# Substitutions in a minibinder against a TY-Chap domain

The target is the TY-Chap central domain-containing protein of Okeania sp. SIO2F4, possibly just one domain of it. The site combines exposed strand edges with a neighboring helix. All structures and binding effects here are predictions; no binder was made or assayed.

Target sequence: MTTSTGLPIINYSVRVSPWGEDSVINTCYTVVIGAELNPDLLEFLLRANSNMQFGGFSLDTDGNILFEHSIVGSICDQNELEVSVLAVLEVADDYDDKIVERWGGKRGLDIPPQ

Starting binder, 67 residues: NPPAVRFTILVKPKNAEKVVKYLVKAVEKAYEKAESGEGLPKAMAEELEAILEELRRLREEGFSYEN

Here is the predicted structure of the unmutated complex.
């Protein structure tokens, strides 16, 4: 399934969980691409995580900074999913410029997927 | 580069309609906040709109799986 313009589409999959739970909903936001991953940045991310109500920062295999949260989908209600999604988007927005200003890179929001 | 926002949904087929329905409503709320610039940046609105289109298309097409 491809778009005629190459614009990004939601990347999702539907599959059976290996842990017996049948529903995990992960919301993941690419916060910053290409930042300098020095010890100061890594400590900043880890300390920020300790104060998060929902979700946390992580790194993908390319060194991009992600923020993500997962909930159990089979038992969630609408409000629970809404809170999870909004928390990810709002935290990512709160932090993307802060990280770029100090450690470089580009906000994920500013880089179209290819 | 991956898209800025992405959802991974690991569900049994019987739960997929509920989960996608709830996700549509959650993303609609995020889109409204981004469009108004209240709590989310307006720059996010275009991507959220694209996500909504894909989710709505999935609801129309993707729930005909049978056991």
């Amino acid at each position: 399934m491809t778009t005629s313009t190459g614009l990004p589409i939601i990347n999702y999959s539907v599959r059976v969980s290996p842990w017996g739970e049948d529903s995990v909903i992960n919301t993941c936001y690419t916060v910053v691409i290409g930042a300098e991953l020095n010890p100061d940045l890594l400590e900043f991310l880890l300390r920020a995580n300790s104060n998060m109500q929902f979700g946390g920062f992580s790194l993908d295999t390319d060194g991009n900074i992600l923020f993500e949260h997962s909930i159990v989908g089979s038992i969630c209600d609408q409000n629970e999913l809404e809170v999870s999604v909004l928390a990810v988007l709002e935290v990512a927005d709160d932090y993307d410029d802060k990280i770029v200003e100090r450690w470089g890179g580009k906000r994920g929001l500013d880089i179209p997927p290819q | 580069n991956p898209p800025a926002v992405r959802f991974t949904i690991l569900v049994k087929p019987k739960n997929a309609e509920k989960v996608v329905k709830y996700l549509v409503k959650a993303v609609e709320k995020a889109y409204e906040k981004a469009e108004s610039g209240e709590g989310l940046p307006k720059a996010m609105a275009e991507e959220l709109e694209a996500i909504l289109e894909e989710l709505r298309r999935l609801r129309e097409e993707g729930f005909s799986y049978e056991n």

The binder's strand initially hydrogen-bonds to two target strands, at Asn11 and Ser13 and along Val24 to Thr30. Its first helix lies against the target helix bearing Gln78, Glu82 and Val85, and its second reaches target Ile10 and Leu89. Each design is built from, and compared with, the best design so far.

## Design 1

Ala26Leu + Ala43Met + Leu55Glu is strongly disfavored by the calculation. No reliable pose emerges. Binder Ala26 had nestled against target Leu81, Glu82 and Val85, where leucine may not fit. Glu55 also puts a charge where leucine met target Ile10, so the cause is ambiguous.

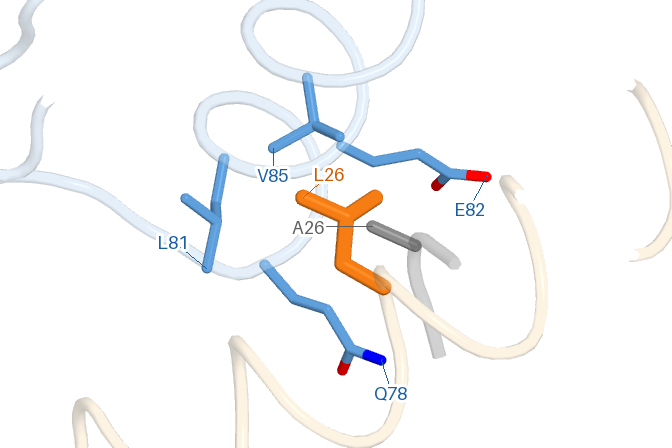
Ala26Leu near target Leu81, Glu82 and Val85, with the old side chain gray, the new orange and target residues blue. Throughout, dashed lines are the polar contacts of just the one model drawn; the discussion ignores those that don't recur across predictions.

## Design 2

Pro2Asn + Thr8Ile + Val19Ile is predicted to boost binding and is carried forward. Binder Ile8 retains the backbone pairing with target Asn26, Ile19 meets target Ile25 and Gly73 as valine did, and Asn2 remains peripheral. Elsewhere, binder Lys18 gains a hydrogen bond to the target Gly73 backbone. These contacts single out no one substitution.

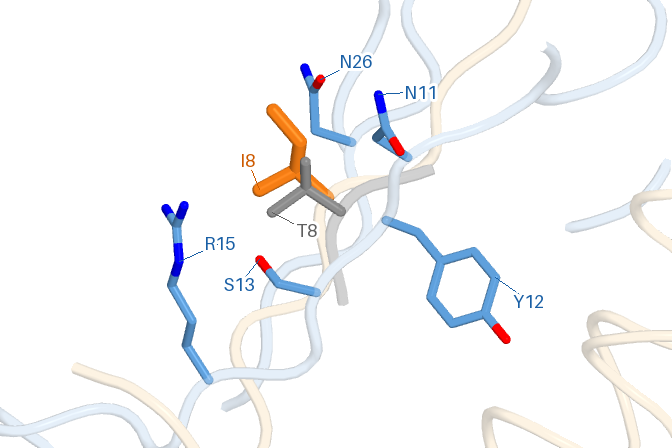
Thr8Ile beside target Asn11, Ser13 and Asn26.

## Design 3

Ala43Pro + Ile51Met + Tyr65Glu gives a poorer predicted binder. Binder Pro43 settles against target Leu109, and Met51 adds target Tyr12 to its Ile10 contact. However, the binder's tail loses the packing of Tyr65 against target Val14 and Val16. Glutamate suits that nonpolar patch poorly, which may outweigh the gains.

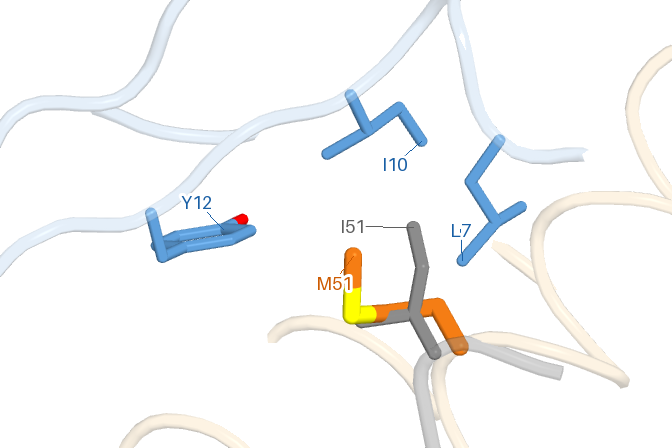
Ile51Met with target Leu7, Ile10 and Tyr12.

## Design 4

Ile9Lys + Ala26Asn + Ala30Glu is expected to hurt badly. The binder has no dependable placement. Its Ile9 had paired with target Ser13, while Ala26 and, more loosely, Ala30 faced the target helix. Larger, polar side chains could be costly to bury at any of these positions.

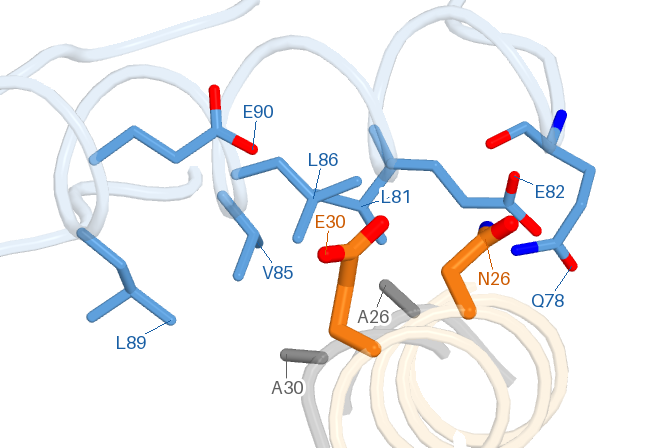
Ala26Asn + Ala30Glu overlaid on the earlier pose, near target Glu82, Val85, Leu86 and Leu89.

## Design 5

The calculation disfavors Val11Pro + Glu47Leu + Glu66Asp. The pose shifts, and binder positions 11 and 66 lose their backbone bonds to target Arg15 and Val14, respectively. Proline lacks an amide hydrogen and plausibly interrupts strand pairing. Binder Leu47 contacts target Asn11 and Tyr29, whereas glutamate lay against Ile9 and Ile10.

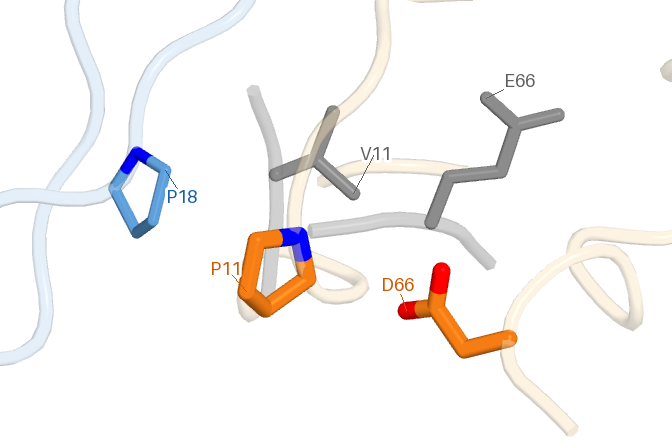
Val11Pro + Glu66Asp near target Pro18, with the old binder overlaid on the new pose.

## Design 6

Ile9Leu + Asn15Asp is predicted to be advantageous and becomes the best design so far. Binder Leu9 keeps the backbone bond to target Ser13, adds one to Asn11, and rests against Ile10, Tyr12 and Ile25. Branching farther from the backbone may let leucine fill this hydrophobic space better. Binder Asp15 preserves the hydrogen bond to target Ser23, though it lies near the like-charged Asp22.

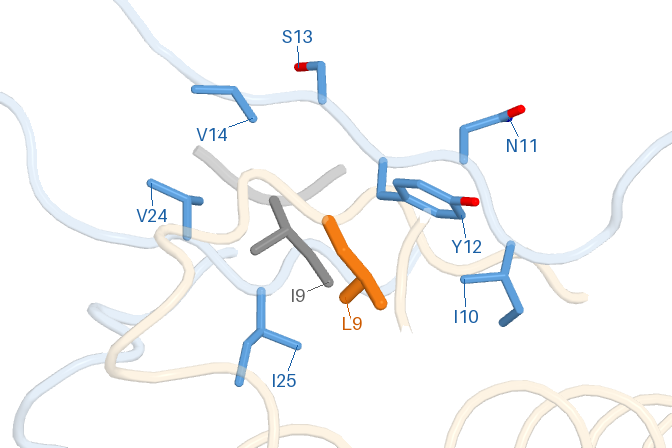
Ile9Leu among target Ile10, Tyr12, Ser13 and Ile25.

## Design 7

Asn2Leu + Ala26Ser + Leu40Ala is expected to diminish binding. Binder Ser26 hydrogen-bonds to target Gln78 and the Glu82 backbone but loses Leu81. Shortening binder Leu40 removes its contact with target Leu89 and Glu90, while position 2 remains marginal. The new polar bonds apparently cannot repay the lost packing.

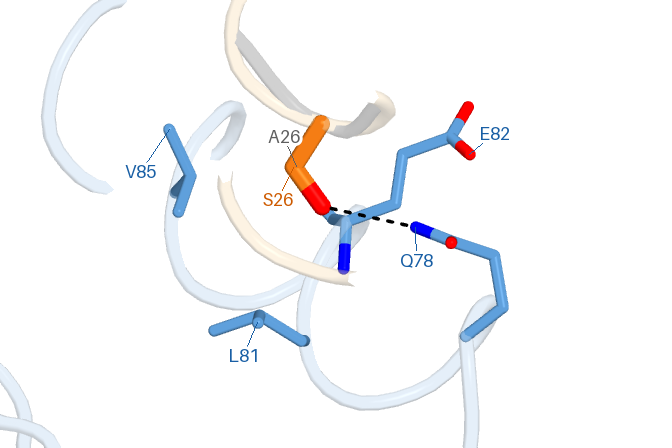
Ala26Ser facing target Gln78, Leu81, Glu82 and Val85.

## Design 8

Arg6Ala + Leu10Trp + Asp15Gly is predicted to be damaging. The binder slides, and position 6 trades bonds to target Cys28 and Thr30 for backbone pairing with Val14 and Val16. Binder Trp10 loses leucine's hold on target Ser13, Arg15 and Val24, and Gly15 gives up the Ser23 bond. The original side chains may together keep the strand in register.

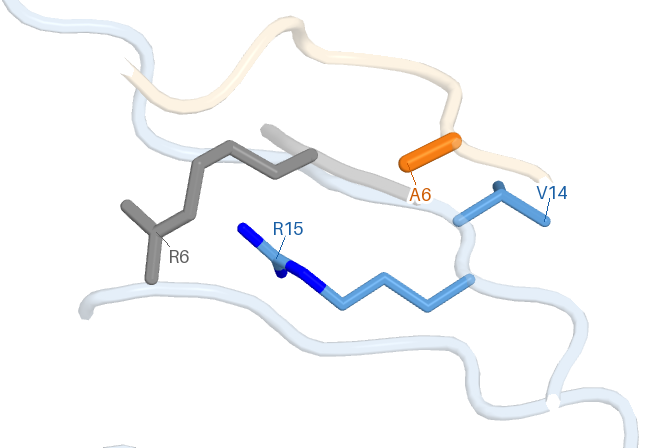
Arg6Ala near target Val14 and Arg15, with the old binder overlaid on the new pose.

## Design 9

Phe7Trp + Lys18Ile + Tyr65Ile makes a far poorer predicted binder. In a different pose, binder Trp7 lies against target Arg15, away from phenylalanine's place at Thr27 and Val85; its larger ring may not fit there. Binder Ile18 cannot supply lysine's hydrogen bonds to the backbone of target Gly73, Ser74 and Cys76, and position 65 leaves target Val14.

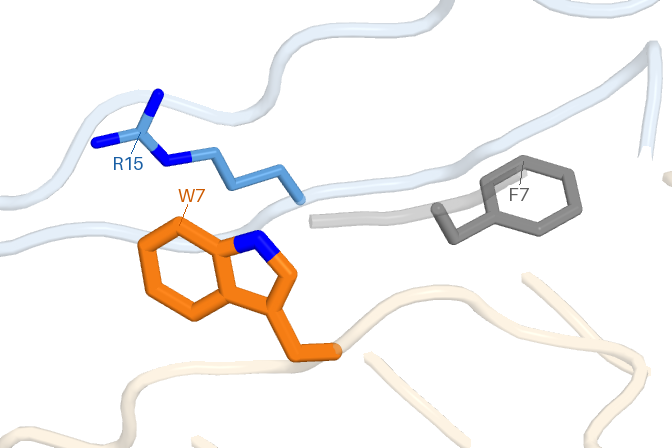
Phe7Trp beside target Arg15, with the old binder overlaid on the new pose.

## Design 10

Ile8Thr + Ser64Lys is predicted to be tolerated, with essentially no change, and is not kept. Binder Thr8 loses side-chain packing against target Asn26 but retains the backbone pairing, which probably matters more. Binder Lys64 loses serine's hydrogen bond to target Tyr12 and only grazes Tyr12 and Val14.

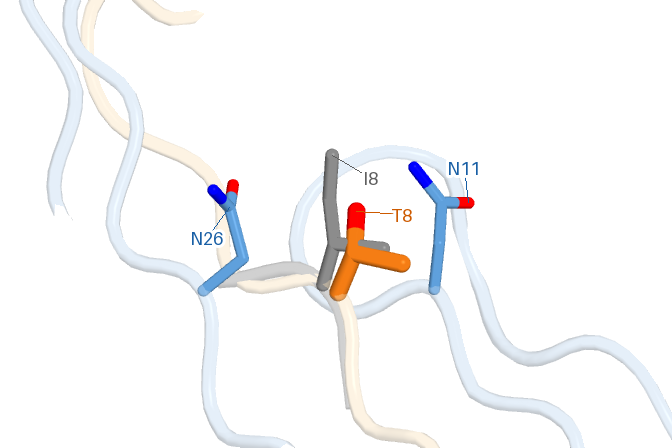
Ile8Thr between target Asn11 and Asn26.

## Design 11

Leu9Ile + Tyr22Asp + Phe63Tyr is predicted to diminish binding sharply. Binder Ile9 only brushes the target, losing leucine's packing and backbone bonds. Binder Asp22 keeps a backbone bond to target Gln78 but loses the ring's contact with Cys76, Asp77 and Gln78, and position 63 leaves target Tyr12. Since earlier designs accommodated Ile9, the other substitutions probably contribute.

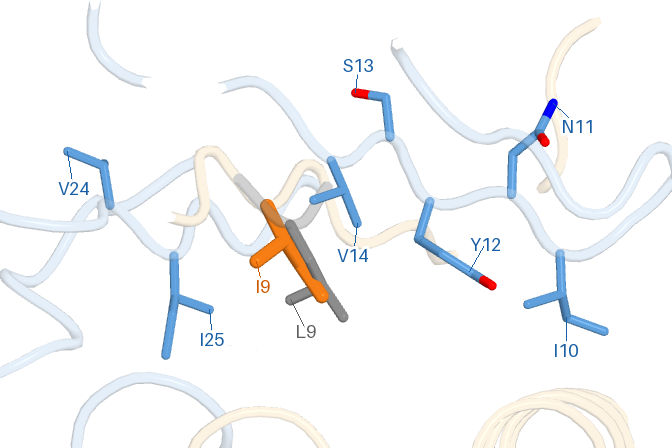
Leu9Ile among target Ile10, Tyr12, Val14 and Ile25.

## Design 12

The calculation strongly disfavors Asn1Pro + Asn2Pro + Tyr22Arg. The binder adopts another pose, with neither proline holding the target and the Gln114 contact gone. Binder Arg22 hydrogen-bonds to the target Cys76 backbone and still meets Gln78, but may be a poor substitute for tyrosine's broad ring.

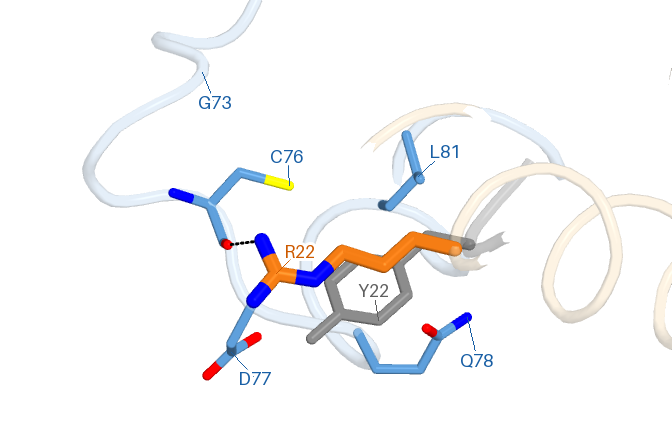
Tyr22Arg near target Cys76, Asp77 and Gln78.

## Design 13

Leu9Glu + Leu23Ile + Ala26Leu is expected to be very damaging. No pose is modelled with confidence. Binder Glu9 would bring a charge among target Ile10, Tyr12 and Ile25, while Ile23 and Leu26 reshape the surface facing target Leu81. Charge burial and crowding are both plausible causes.

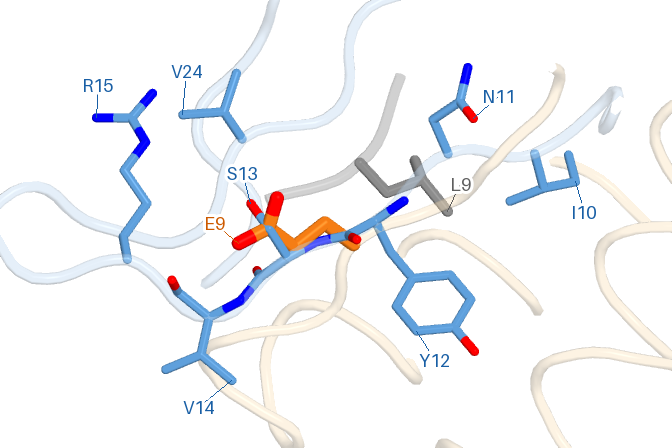
Leu9Glu overlaid on the earlier pose, near target Ile10, Tyr12 and Val14.

## Design 14

Lys14Met + Asp15Asn + Ala50Gly is a much poorer predicted binder. The pose shifts: binder Asn15 loses aspartate's bond to target Ser23, and binder Ala4 unpairs from target Thr30. Positions 14 and 50 had only skimmed the target, and Asn15 bonded to Ser23 in earlier designs, so the old contacts explain little. Glycine may destabilize the binder's second helix.

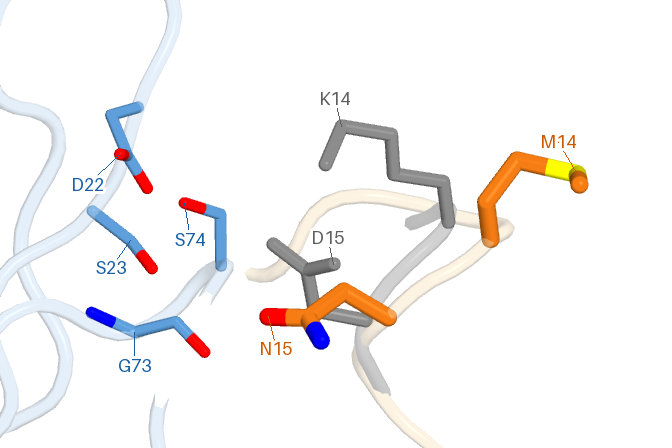
Asp15Asn + Lys14Met beside target Asp22, Ser23 and Ser74.

## Design 15

Lys18Gln + Tyr22Phe + Ala26Met is expected to hurt greatly. The calculation finds no trustworthy pose. Binder Gln18 lacks the charged amine that bonded to the target's Gly73 to Cys76 loop, Phe22 drops a hydroxyl near target Gln78, and Met26 adds bulk against target Val85. Crowding at position 26 would fit the earlier designs, though it is never isolated.

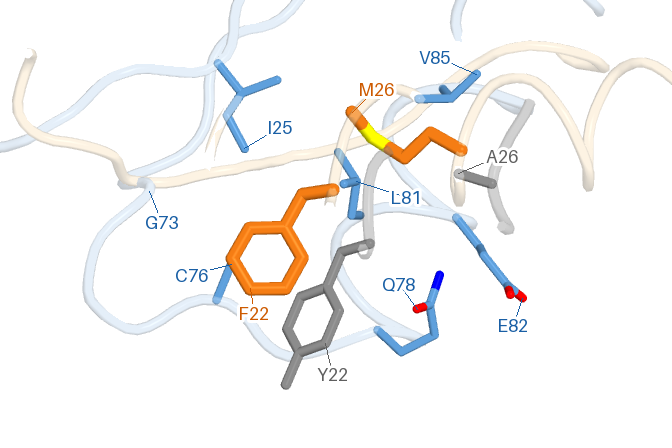
Tyr22Phe + Ala26Met overlaid on the earlier pose, near target Cys76, Gln78, Glu82 and Val85.

## Design 16

Asn1Ser + Pro3Tyr + Leu58Ile is favored by the calculation and is kept. Binder Ser1 retains target Gln114 and adds Pro113, while Tyr3 spans target Ile9 and Pro113; aromatic rings often stack well against proline. Binder Ile58 packs against target Ile10, whereas leucine merely skirted Tyr12. Any of these additions could contribute.

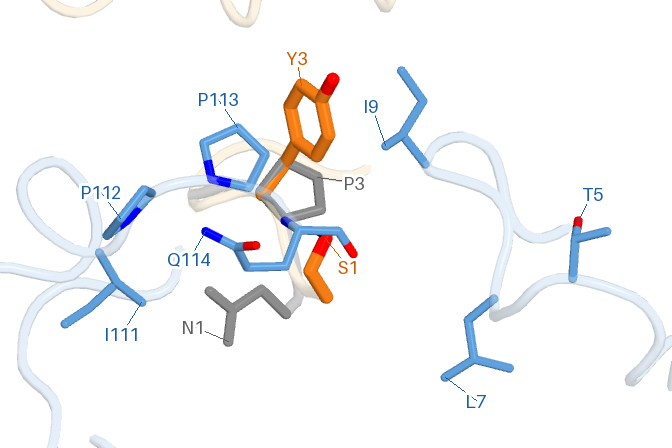
Asn1Ser + Pro3Tyr with target Ile9, Pro113 and Gln114.

## The resulting binder

Design 16 is the best overall, carrying the substitutions of designs 2, 6 and 16. It is a far better predicted binder than the start, with a confidently modelled interface.

Final sequence: SNYAVRFILLVKPKDAEKIVKYLVKAVEKAYEKAESGEGLPKAMAEELEAILEELRRIREEGFSYEN

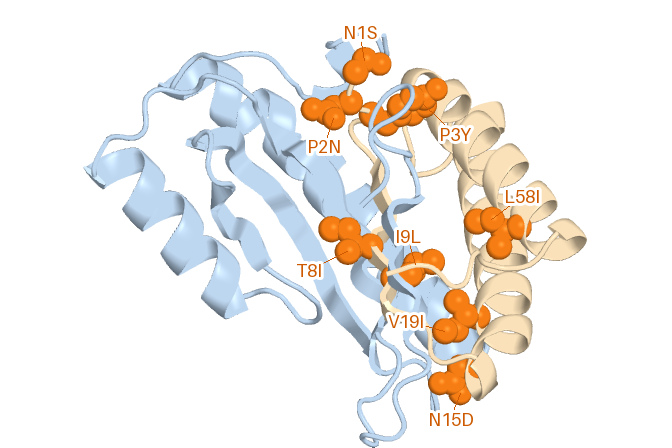
The final complex, with the target pale blue, the binder pale orange and side chains that differ from the start as orange spheres.

## What the predictions favor

Because substitutions came in groups, these preferences are inferences. The predictions favor an unbroken binder strand, from about position 4 to 11, paired with target strands on both sides. Binder Phe7 suits target Thr27 and Val85, Leu9 suits Ile10, Tyr12 and Ile25, and Leu10 suits Arg15 and Val24. Position 8 accepts isoleucine or threonine.

In the binder's first helix, they favor a hydrogen-bonding Asp15 at target Ser23, Lys18 at the Gly73 to Cys76 backbone, Tyr22 against Gln78, and a small, nonpolar Ala26 against Val85. Binder Lys29 keeps a salt bridge to target Glu82.

Around this core, favored designs place binder Leu40, Met44 and Leu48 on target Leu89, and Leu55 and Ile58 on target Ile10. Aromatic binder residues at 3, 63 and 65 cover target Pro113, Tyr12 and Val14, respectively.

The predictions argue against enlarging binder position 26, charge at 9, tryptophan at 7 or 10, proline at 11, and replacing Lys18 or Tyr22.